The site on this PilZ domain-containing protein poses a problem of mixed chemistry. Its strands place cysteine, leucine and isoleucine beside threonine, serine and arginine, and a neighbouring helix carries glutamates. A binder must cover the nonpolar surface without leaving buried polar groups short of partners. The binder here is a nanobody, and both chains are numbered sequentially, with no antibody numbering scheme. All structures and binding outcomes are predictions, with no affinity measurements behind them.

Target sequence: MKPVAKPNLRNQQRVDVATKITIEKPDGCCLTCSVSNMSRTGVMVSCDQETIKELIPDQRAPAPGSWISVKTRFSVPVIPTQPVSVIADGNIVHMRRIARDEFQVGIQFAEFEGNGFDYVDRYVGKLLSDARNPA

Starting nanobody: QVQLVETGGGLVQPGGSLRLSCAASGFTFDDPFIGWARQVPGKGLEWVSYIDYDGFPFYQDSVKGRFTISRDNAKSTVYLQMNSLKPEDTAVYYCATARHISPSKPPFDSWGQGTQVTVSS

Predicted starting complex, target first:
């Protein structure tokens, strides 16, 4: 029997971030949300009810086979004075209401343009390192 | 209150160029998108090009490679450089802000008076 490969748990670790993200749906609808946290494999964003109505019109929790494809664009401060733009295709895989006018939406990255993954990997790694070794 | 003033429209031959300007002034609520929509005769309004909260540009497929949006934050001005113009680009062009983009029915928070662009064969 082949051994079962262990999952790469390093990529599942999340860091709190305070940034915005542009989300584009295939029909051309485009929205901005606040990012709550990020991992190497995805982002968790916060949206108000007006934004959710545009992003997930039927407001049903996403399920496998019914994930909503999106394109995301956000900035990563690889150099603090020179942030870079990251573009990634992804899927909305999670949605729940966490307050009266606040929804949590999970987006799983699928494919990055250019060097996008390297930028996210460096940024998340830096923030994880800072959290373990605060000044 | 936001005031948006468009300039730069006019009559141009096919293949020509125009540069639209949008001067923004006043106090705004935090709309992440600003850009250009157009009213084509016999059709509804459609977004042509816009920039997000971070100044990143987006374009309708029909204008990609021909139009370029830019912003000069020091002058609070948004520009649309239109090259290789076609008769189907004939429209009234509006500078507009929005909370979100809807490609077939733009919900504008603020928009200007519009500027006519006519591409005459």
């Amino acid at each position: 029997m082949k051994p079962v490969a262990k999952p790469n748990l390093r990529n599942q670790q999340r860091v709190d971030v305070a940034t915005k993200i542009t989300i584009e749906k295939p029909d051309g609808c485009c929205l901005t949300c606040s990012v709550s946290n990020m991992s190497r494999t995805g982002v968790m964003v916060s949206c108000d009810q007006e934004t959710i109505k545009e992003l997930i019109p039927d407001q049903r929790a996403p399920a496998p086979g019914s994930w909503i494809s999106v394109k995301t664009r956000f900035s990563v401060p690889v150099i603090p004075t020179q942030p870079v733009s990251v573009i990634a295709d992804g899927n909305i895989v999670h949605m729940r209401r966490i307050a009266r006018d606040e929804f949590q939406v999970g987006i799983q990255f699928a494919e990055f343009e250019g060097n996008g993954f390297d930028y996210v990997d460096r940024y998340v790694g830096k923030l994880l390192s800072d959290a373990r070794n605060p000044a | 209150q936001v005031q948006l003033v468009e300039t730069g429209g006019g009559l141009v031959q096919p293949g020509g160029s125009l540069r639209l300007s949008c001067a923004a002034s006043g106090f705004t609520f935090d709309d992440p998108f600003i850009g250009w929509a157009r009213q084509v005769p016999g059709k509804g309004l459609e977004w042509v090009s816009y920039i997000d909260y971070d100044g990143f540009p987006f374009y309708q497929d029909s204008v990609k490679g021909r139009f370029t949006i830019s912003r000069d934050n020091a002058k609070s001005t948004v520009y649309l450089q239109m090259n290789s113009l076609k008769p189907e680009d004939t429209a009234v062009y509006y500078c507009a802000t929005a909370r979100h983009i809807s490609p077939s029915k733009p919900p504008f928070d603020s928009w200007g008076q519009g500027t006519q662009v006519t591409v005459s064969s």

In the starting model, binder Phe33 in CDR1 lies against target Thr22, Cys30 and Leu31. CDR2 covers the strands around target Thr22 and Arg73, while CDR3 reaches from target Cys30 to the acidic helix. Each design is made from and compared with the reference, the best design so far, which is initially the starting nanobody. All substitutions are in the binder.

## Design 1: Y53I, H100L

With Y53I in CDR2 and H100L in CDR3, the design ranks far lower. In the reference, binder Tyr53 rests on target Lys20, Ile21 and Thr32 and hydrogen-bonds to the target's Lys20 backbone and Arg73, while binder His100 meets target Leu31 and Glu54. The variant cannot be placed reliably. Losing the tyrosine ring may matter, but the substitutions are not separated.

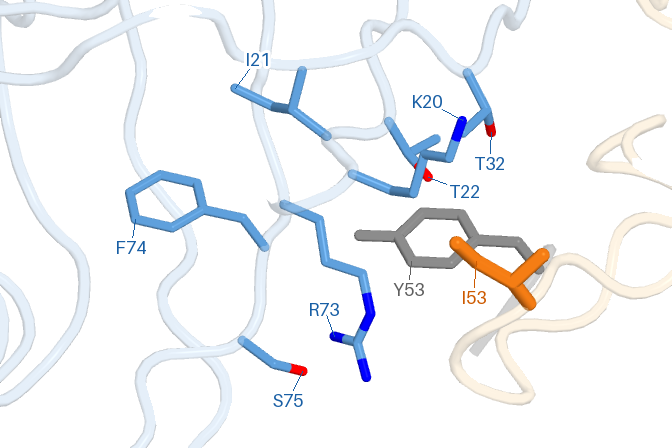
Y53I near target Lys20, Thr32 and Arg73, with the old side chain gray, the new one orange and target residues blue. Dashes in these pictures mark polar contacts in a single prediction; a bond that most other predictions lack is treated as absent in the text.

## Design 2: Y53F, D54Q, P57T

The CDR2 substitutions Y53F, D54Q and P57T are predicted to strengthen binding, and this design becomes the reference. Binder Phe53 stays against target Lys20 and Thr32 but gives up the tyrosine's hydrogen bonds and its contact with target Ile21. Binder Asp54 had a salt bridge to target Arg73 and a hydrogen bond to target Ser75. The longer, neutral Gln54 bonds to target Thr22 and the backbone of target Arg73 and Ser75, and touches target Phe74.

Binder Asp52 also loses its salt bridge to target Arg73, while binder Phe33, Phe56 and Phe58 gain contact with target Thr32, Phe74 and Arg73, respectively. Binder position 57 makes no lasting contact in either form. The amide's bonds and the added packing plausibly outweigh the lost charge pairs, though no substitution can be credited alone.

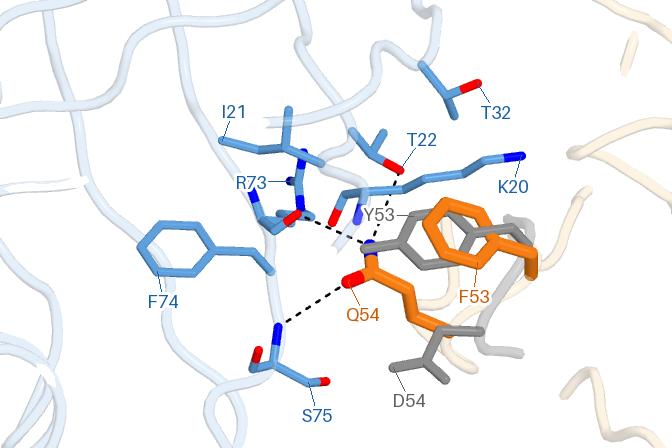
Y53F and D54Q beside target Lys20, Thr22, Arg73 and Ser75.

## Design 3: F33L, Q54E

Combining F33L in CDR1 with Q54E in CDR2 is predicted to weaken binding greatly, and no dependable complex emerges. Leucine may cover less of target Thr22, Cys30, Leu31 and Thr32 than the ring does. Glutamate lacks the amide donor of binder Gln54, which could disrupt its bonds to the target backbone.

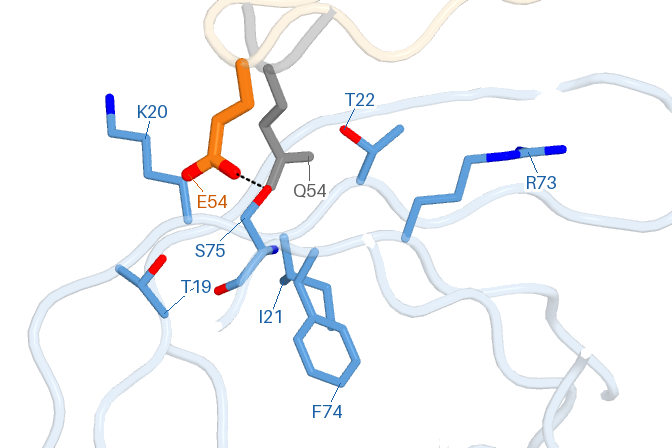
Q54E with target Thr22, Arg73, Phe74 and Ser75.

## Design 4: F56Y

F56Y in CDR2 ranks far lower than the reference. Binder Phe56 sits against target Arg73, Phe74, Ser85 and Ile87, whereas the tyrosine variant has no well-defined position. The only addition is a hydroxyl, which suggests that this patch lacks room or a partner for it.

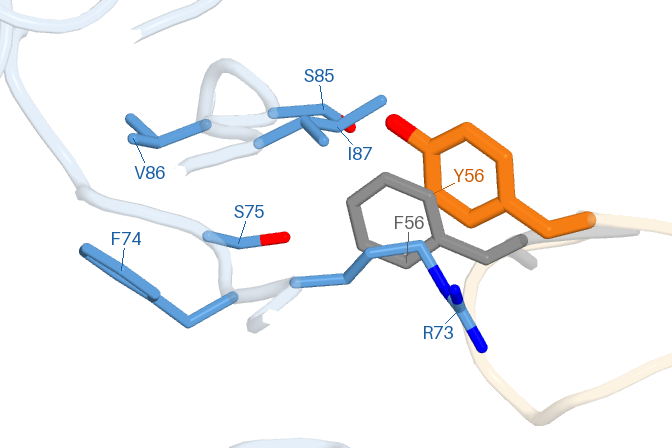
F56Y against target Arg73, Phe74, Ser85 and Ile87.

## Design 5: H100F

The design carrying H100F in CDR3 is predicted to bind better and becomes the reference. Binder Phe100 keeps the histidine's contacts with target Leu31 and Glu54 and adds target Glu50 and Thr51. The larger, nonpolar ring probably fits better between the leucine and the carbon atoms of the helix side chains, which offer packing surface despite their polar ends.

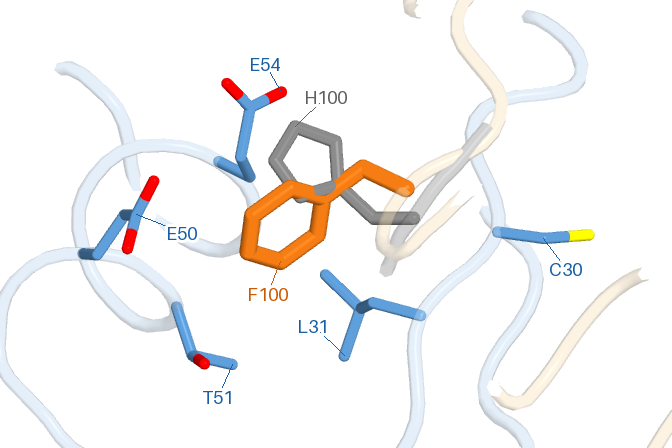
H100F among target Leu31, Glu50, Thr51 and Glu54.

## Design 6: F33M, Y50G, F58Y

F33M in CDR1, with Y50G and F58Y in CDR2, ranks far lower. In the reference, all three binder rings touch target Cys30, and binder Phe58 also meets target Glu24 and Arg73. The new contacts are unresolved, but removing two rings may strip much of the cover from the cysteine.

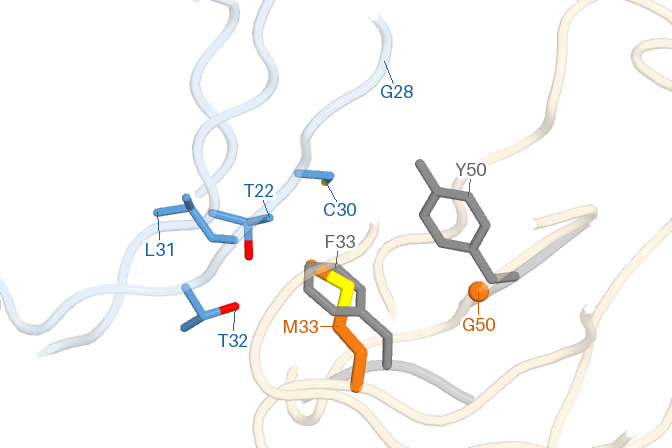
F33M and Y50G around target Thr22, Cys30 and Leu31.

## Design 7: F33Y, Y50M

Together, F33Y and Y50M give a design predicted to bind much worse. A hydroxyl is added to the ring lying on target Thr22 and Leu31, and a flexible chain replaces the tyrosine on target Cys30. Either could disturb the fit, and there is no trustworthy model to distinguish them.

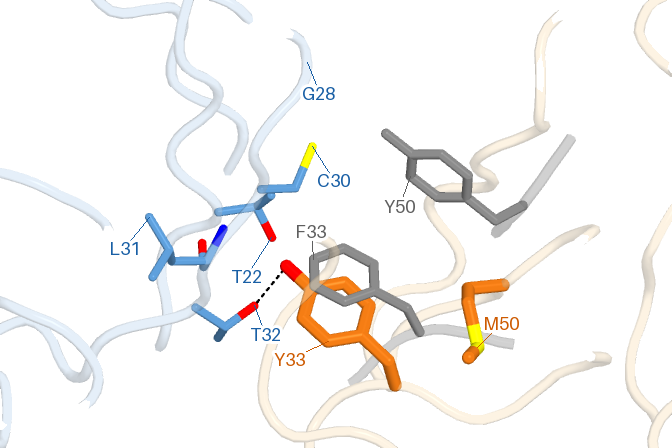
F33Y and Y50M near target Thr22, Cys30 and Thr32.

## Design 8: F33W, F58Y, F100R

Predicted binding weakens sharply with F33W, F58Y and F100R, one in each CDR. The variant's placement is uncertain. Both enlarged rings may crowd the area around target Cys30. Arginine might seem suited to target Glu50 and Glu54, but it replaces a ring that also lies on nonpolar target Leu31.

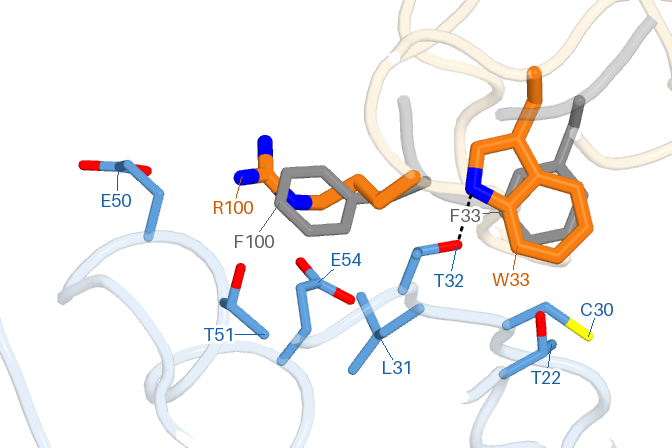
F33W and F100R with target Cys30, Leu31, Glu50 and Glu54.

## Design 9: Q54D, F100L, I101V

Q54D in CDR2, with F100L and I101V in CDR3, ranks far lower. Binder Asp54 bonds only to target Ser75, losing the glutamine's reach to target Thr22, Arg73 and Phe74. Binder Leu100 keeps target Leu31 and Glu54 and gains target Cys29, but leaves target Glu50 and Thr51. Binder Val101 retains the backbone hydrogen bond to target Cys30 without the isoleucine's packing. Each side chain is smaller, so the losses may accumulate.

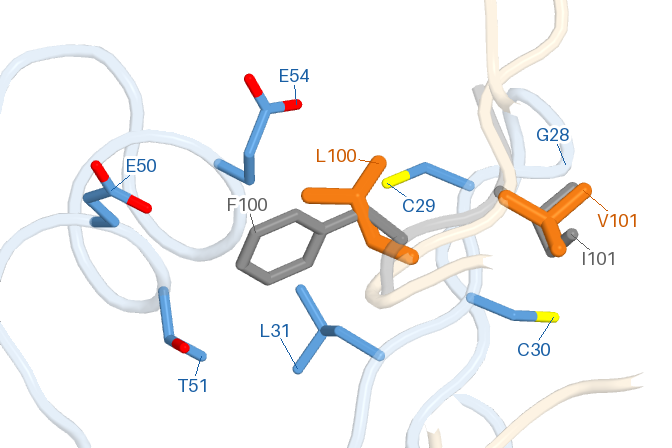
F100L and I101V beside target Cys29, Cys30, Leu31 and Glu54.

## Design 10: D52T, Q54G

The CDR2 pair D52T and Q54G is predicted to weaken binding substantially. Binder Thr52 only grazes target Thr22, to which the aspartate hydrogen-bonds, and binder Gly54 keeps none of the glutamine's contacts. Binder Phe33 and Phe53 also lose target Thr32, and the latter loses target Lys20, suggesting that the polar residues help seat the rings.

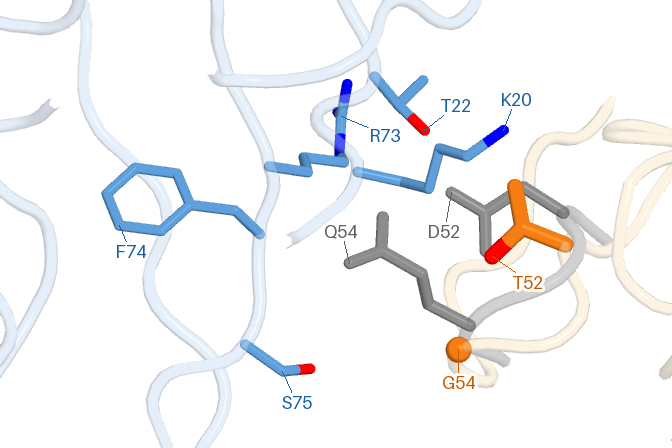
Q54G and D52T near target Thr22, Arg73 and Ser75.

## Design 11: F33R, F53M, F56L

A design with F33R, F53M and F56L ranks far lower and yields no reliable complex. It removes the CDR1 and CDR2 rings that cover target Leu31, Lys20 and Ile87, respectively. Lost flat packing surface and a partly buried charge are both plausible causes.

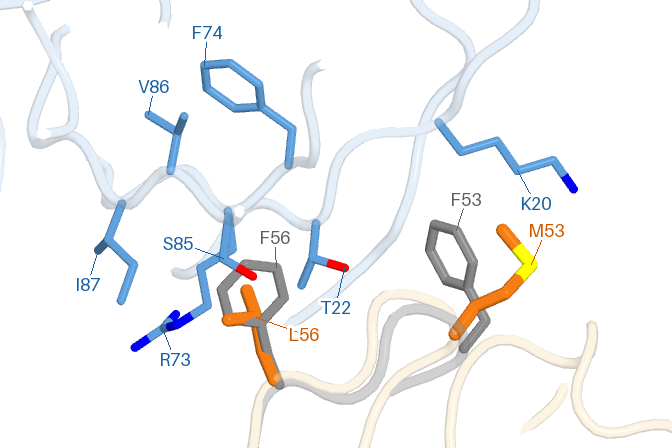
F56L and F53M, laid onto the earlier design's pose, near target Lys20, Arg73 and Ile87.

## Design 12: F33Y, Y50A

With F33Y and Y50A, the nanobody is predicted to bind much worse. Its contacts cannot be assigned, though alanine probably falls short of target Cys30, which binder Tyr50 touches. As in design 7, F33Y accompanies a change at binder position 50, so its own effect remains unknown.

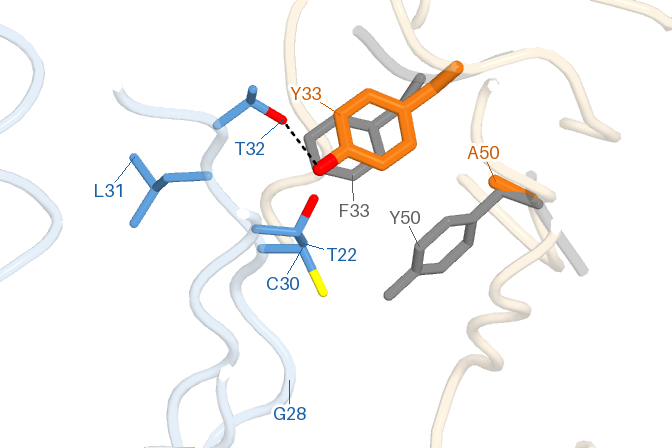
F33Y and Y50A beside target Thr22, Cys30 and Leu31.

## Design 13: F33R, D52A, F100L

The combination of F33R, D52A and F100L ranks far lower. It removes the binder side chain at position 52 that bonds to target Thr22, along with both rings on target Leu31. Without a credible bound arrangement, the cost cannot be divided among them.

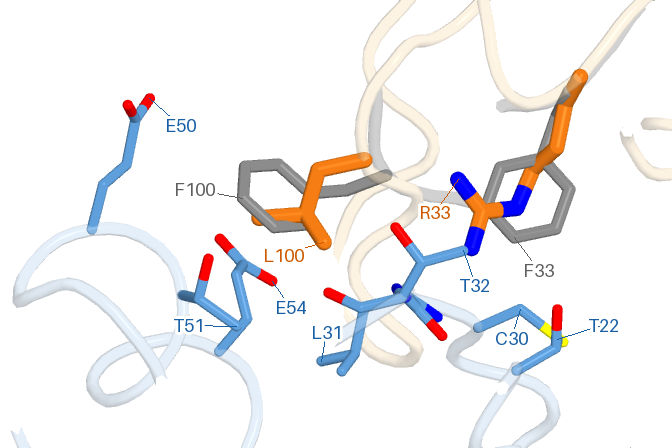
F100L and F33R, laid onto the earlier design's pose, near target Thr22, Leu31 and Glu54.

## Design 14: F53W, F58L

In CDR2, F53W and F58L are predicted to weaken binding greatly. Tryptophan may be too bulky for the phenylalanine's place on target Lys20 and Thr32, and leucine may not span target Glu24, Cys30 and Arg73. The model is too uncertain to confirm either idea.

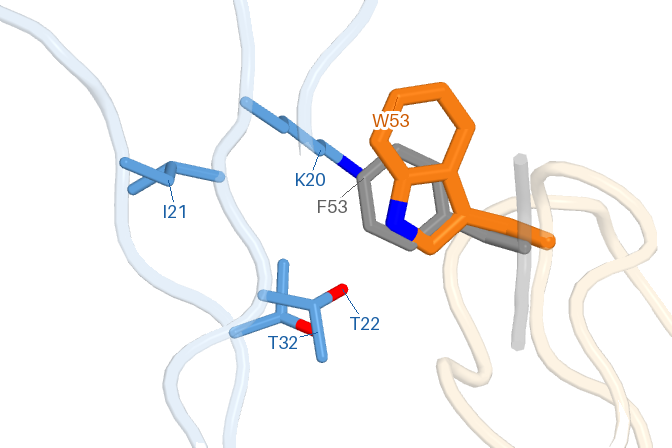
F53W next to target Lys20, Ile21 and Thr32.

## Design 15: D52L

On its own, D52L in CDR2 ranks far lower. Binder Leu52 touches target Thr22 but cannot supply the aspartate's hydrogen bond. Binder Phe33 and Phe53 lose target Thr32, and binder Tyr50 loses target Cys30. A compact hydrogen-bond acceptor here therefore appears to support the surrounding packing.

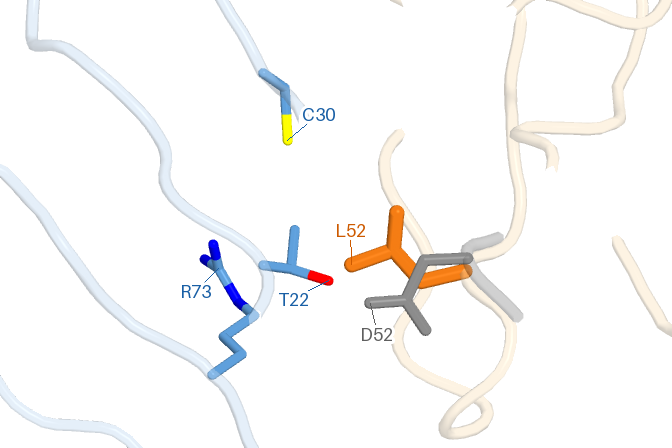
D52L with target Thr22, Cys30 and Arg73.

## Design 16: F29S, Y50F

With F29S in CDR1 and Y50F in CDR2, the design ranks higher and becomes the reference. Binder position 29 has no persistent target contact before or after, and binder Phe50 rests on target Cys30 as the tyrosine did. The hydroxyl seems dispensable, but the contacts do not explain the gain.

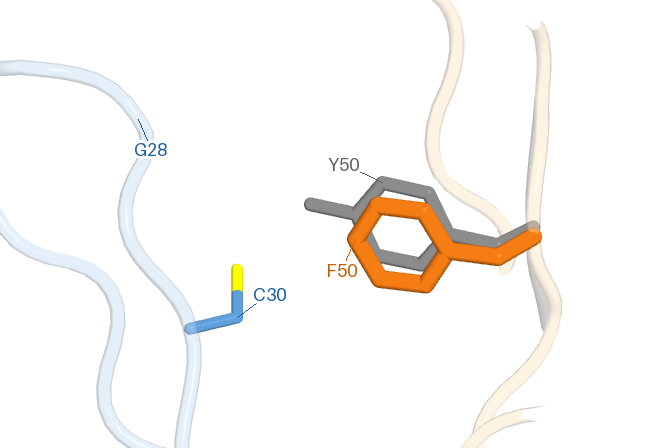
Y50F beside target Gly28 and Cys30.

## Design 17: D52T, Q54N

D52T and Q54N produce a design predicted to bind much worse. Binder Thr52 again loses the bond to target Thr22, and binder Asn54 bonds only to target Ser75. Binder Phe58 gains target Thr22, but binder Phe33 and Phe53 lose target Thr32. The shorter amide may lack the necessary reach, although D52T could account for much of the decline.

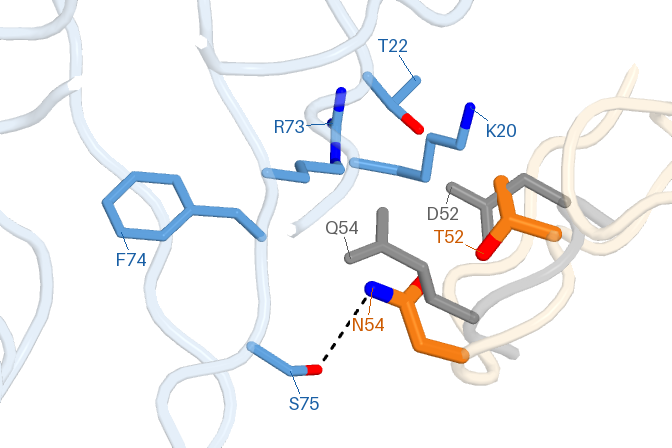
Q54N and D52T among target Thr22, Arg73 and Ser75.

## Design 18: F33H, F53H, R99M

Introducing F33H, F53H and R99M across the three CDRs gives a design that ranks far lower, with no settled binding mode. More polar rings replace the phenylalanines on target Thr32. Methionine cannot reproduce the salt bridges from binder Arg99 to target Asp48 and Glu50, and that arginine also hydrogen-bonds to target Thr51. Any of these changes could contribute.

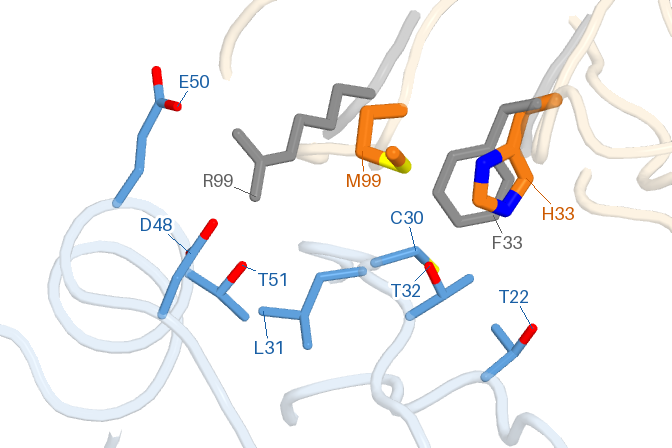
R99M and F33H, laid onto the earlier design's pose, near target Cys30, Thr32, Asp48 and Glu50.

## The resulting interface

Design 16 is the best overall. It carries F29S, Y50F, Y53F, D54Q, P57T and H100F, ranks far higher than the starting nanobody, and has a confidently predicted interface.

Final sequence: QVQLVETGGGLVQPGGSLRLSCAASGFTSDDPFIGWARQVPGKGLEWVSFIDFQGFTFYQDSVKGRFTISRDNAKSTVYLQMNSLKPEDTAVYYCATARFISPSKPPFDSWGQGTQVTVSS

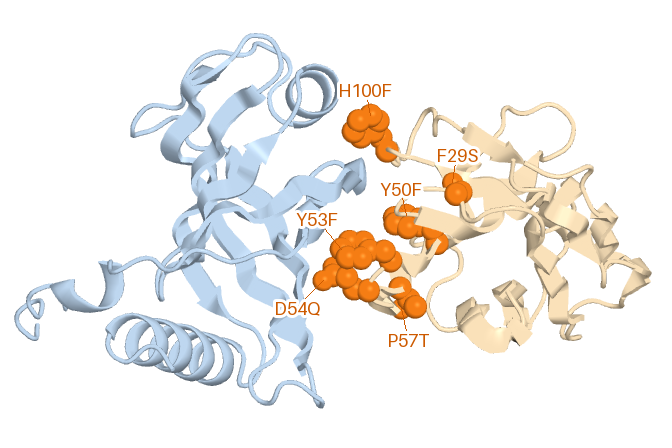
The whole final complex, with the target pale blue, the binder pale orange and side chains that differ from the start as orange spheres.

The predictions favor phenylalanine over much of this site: at binder positions 33, 50 and 58 around target Cys30, at 53 on target Lys20 and Thr32, at 56 on target Phe74 and Ile87, and at 100 between target Leu31 and the helix. Among the rings, they favor polar groups of the proper length, with binder Asp52 bonding to target Thr22 and binder Gln54 linking that threonine to the backbone of target Arg73 and Ser75. In CDR3, the best model retains the positive charge of binder Arg99 facing target Asp48 and Glu50, and binder Ile101 on target Cys30.

The clearest things to avoid, from single substitutions, are tyrosine at binder position 56 and leucine at 52. Designs that replace binder Phe33, shorten or charge binder Gln54, or exchange interface rings for non-aromatic side chains also rank far lower, although that evidence comes only from combined substitutions.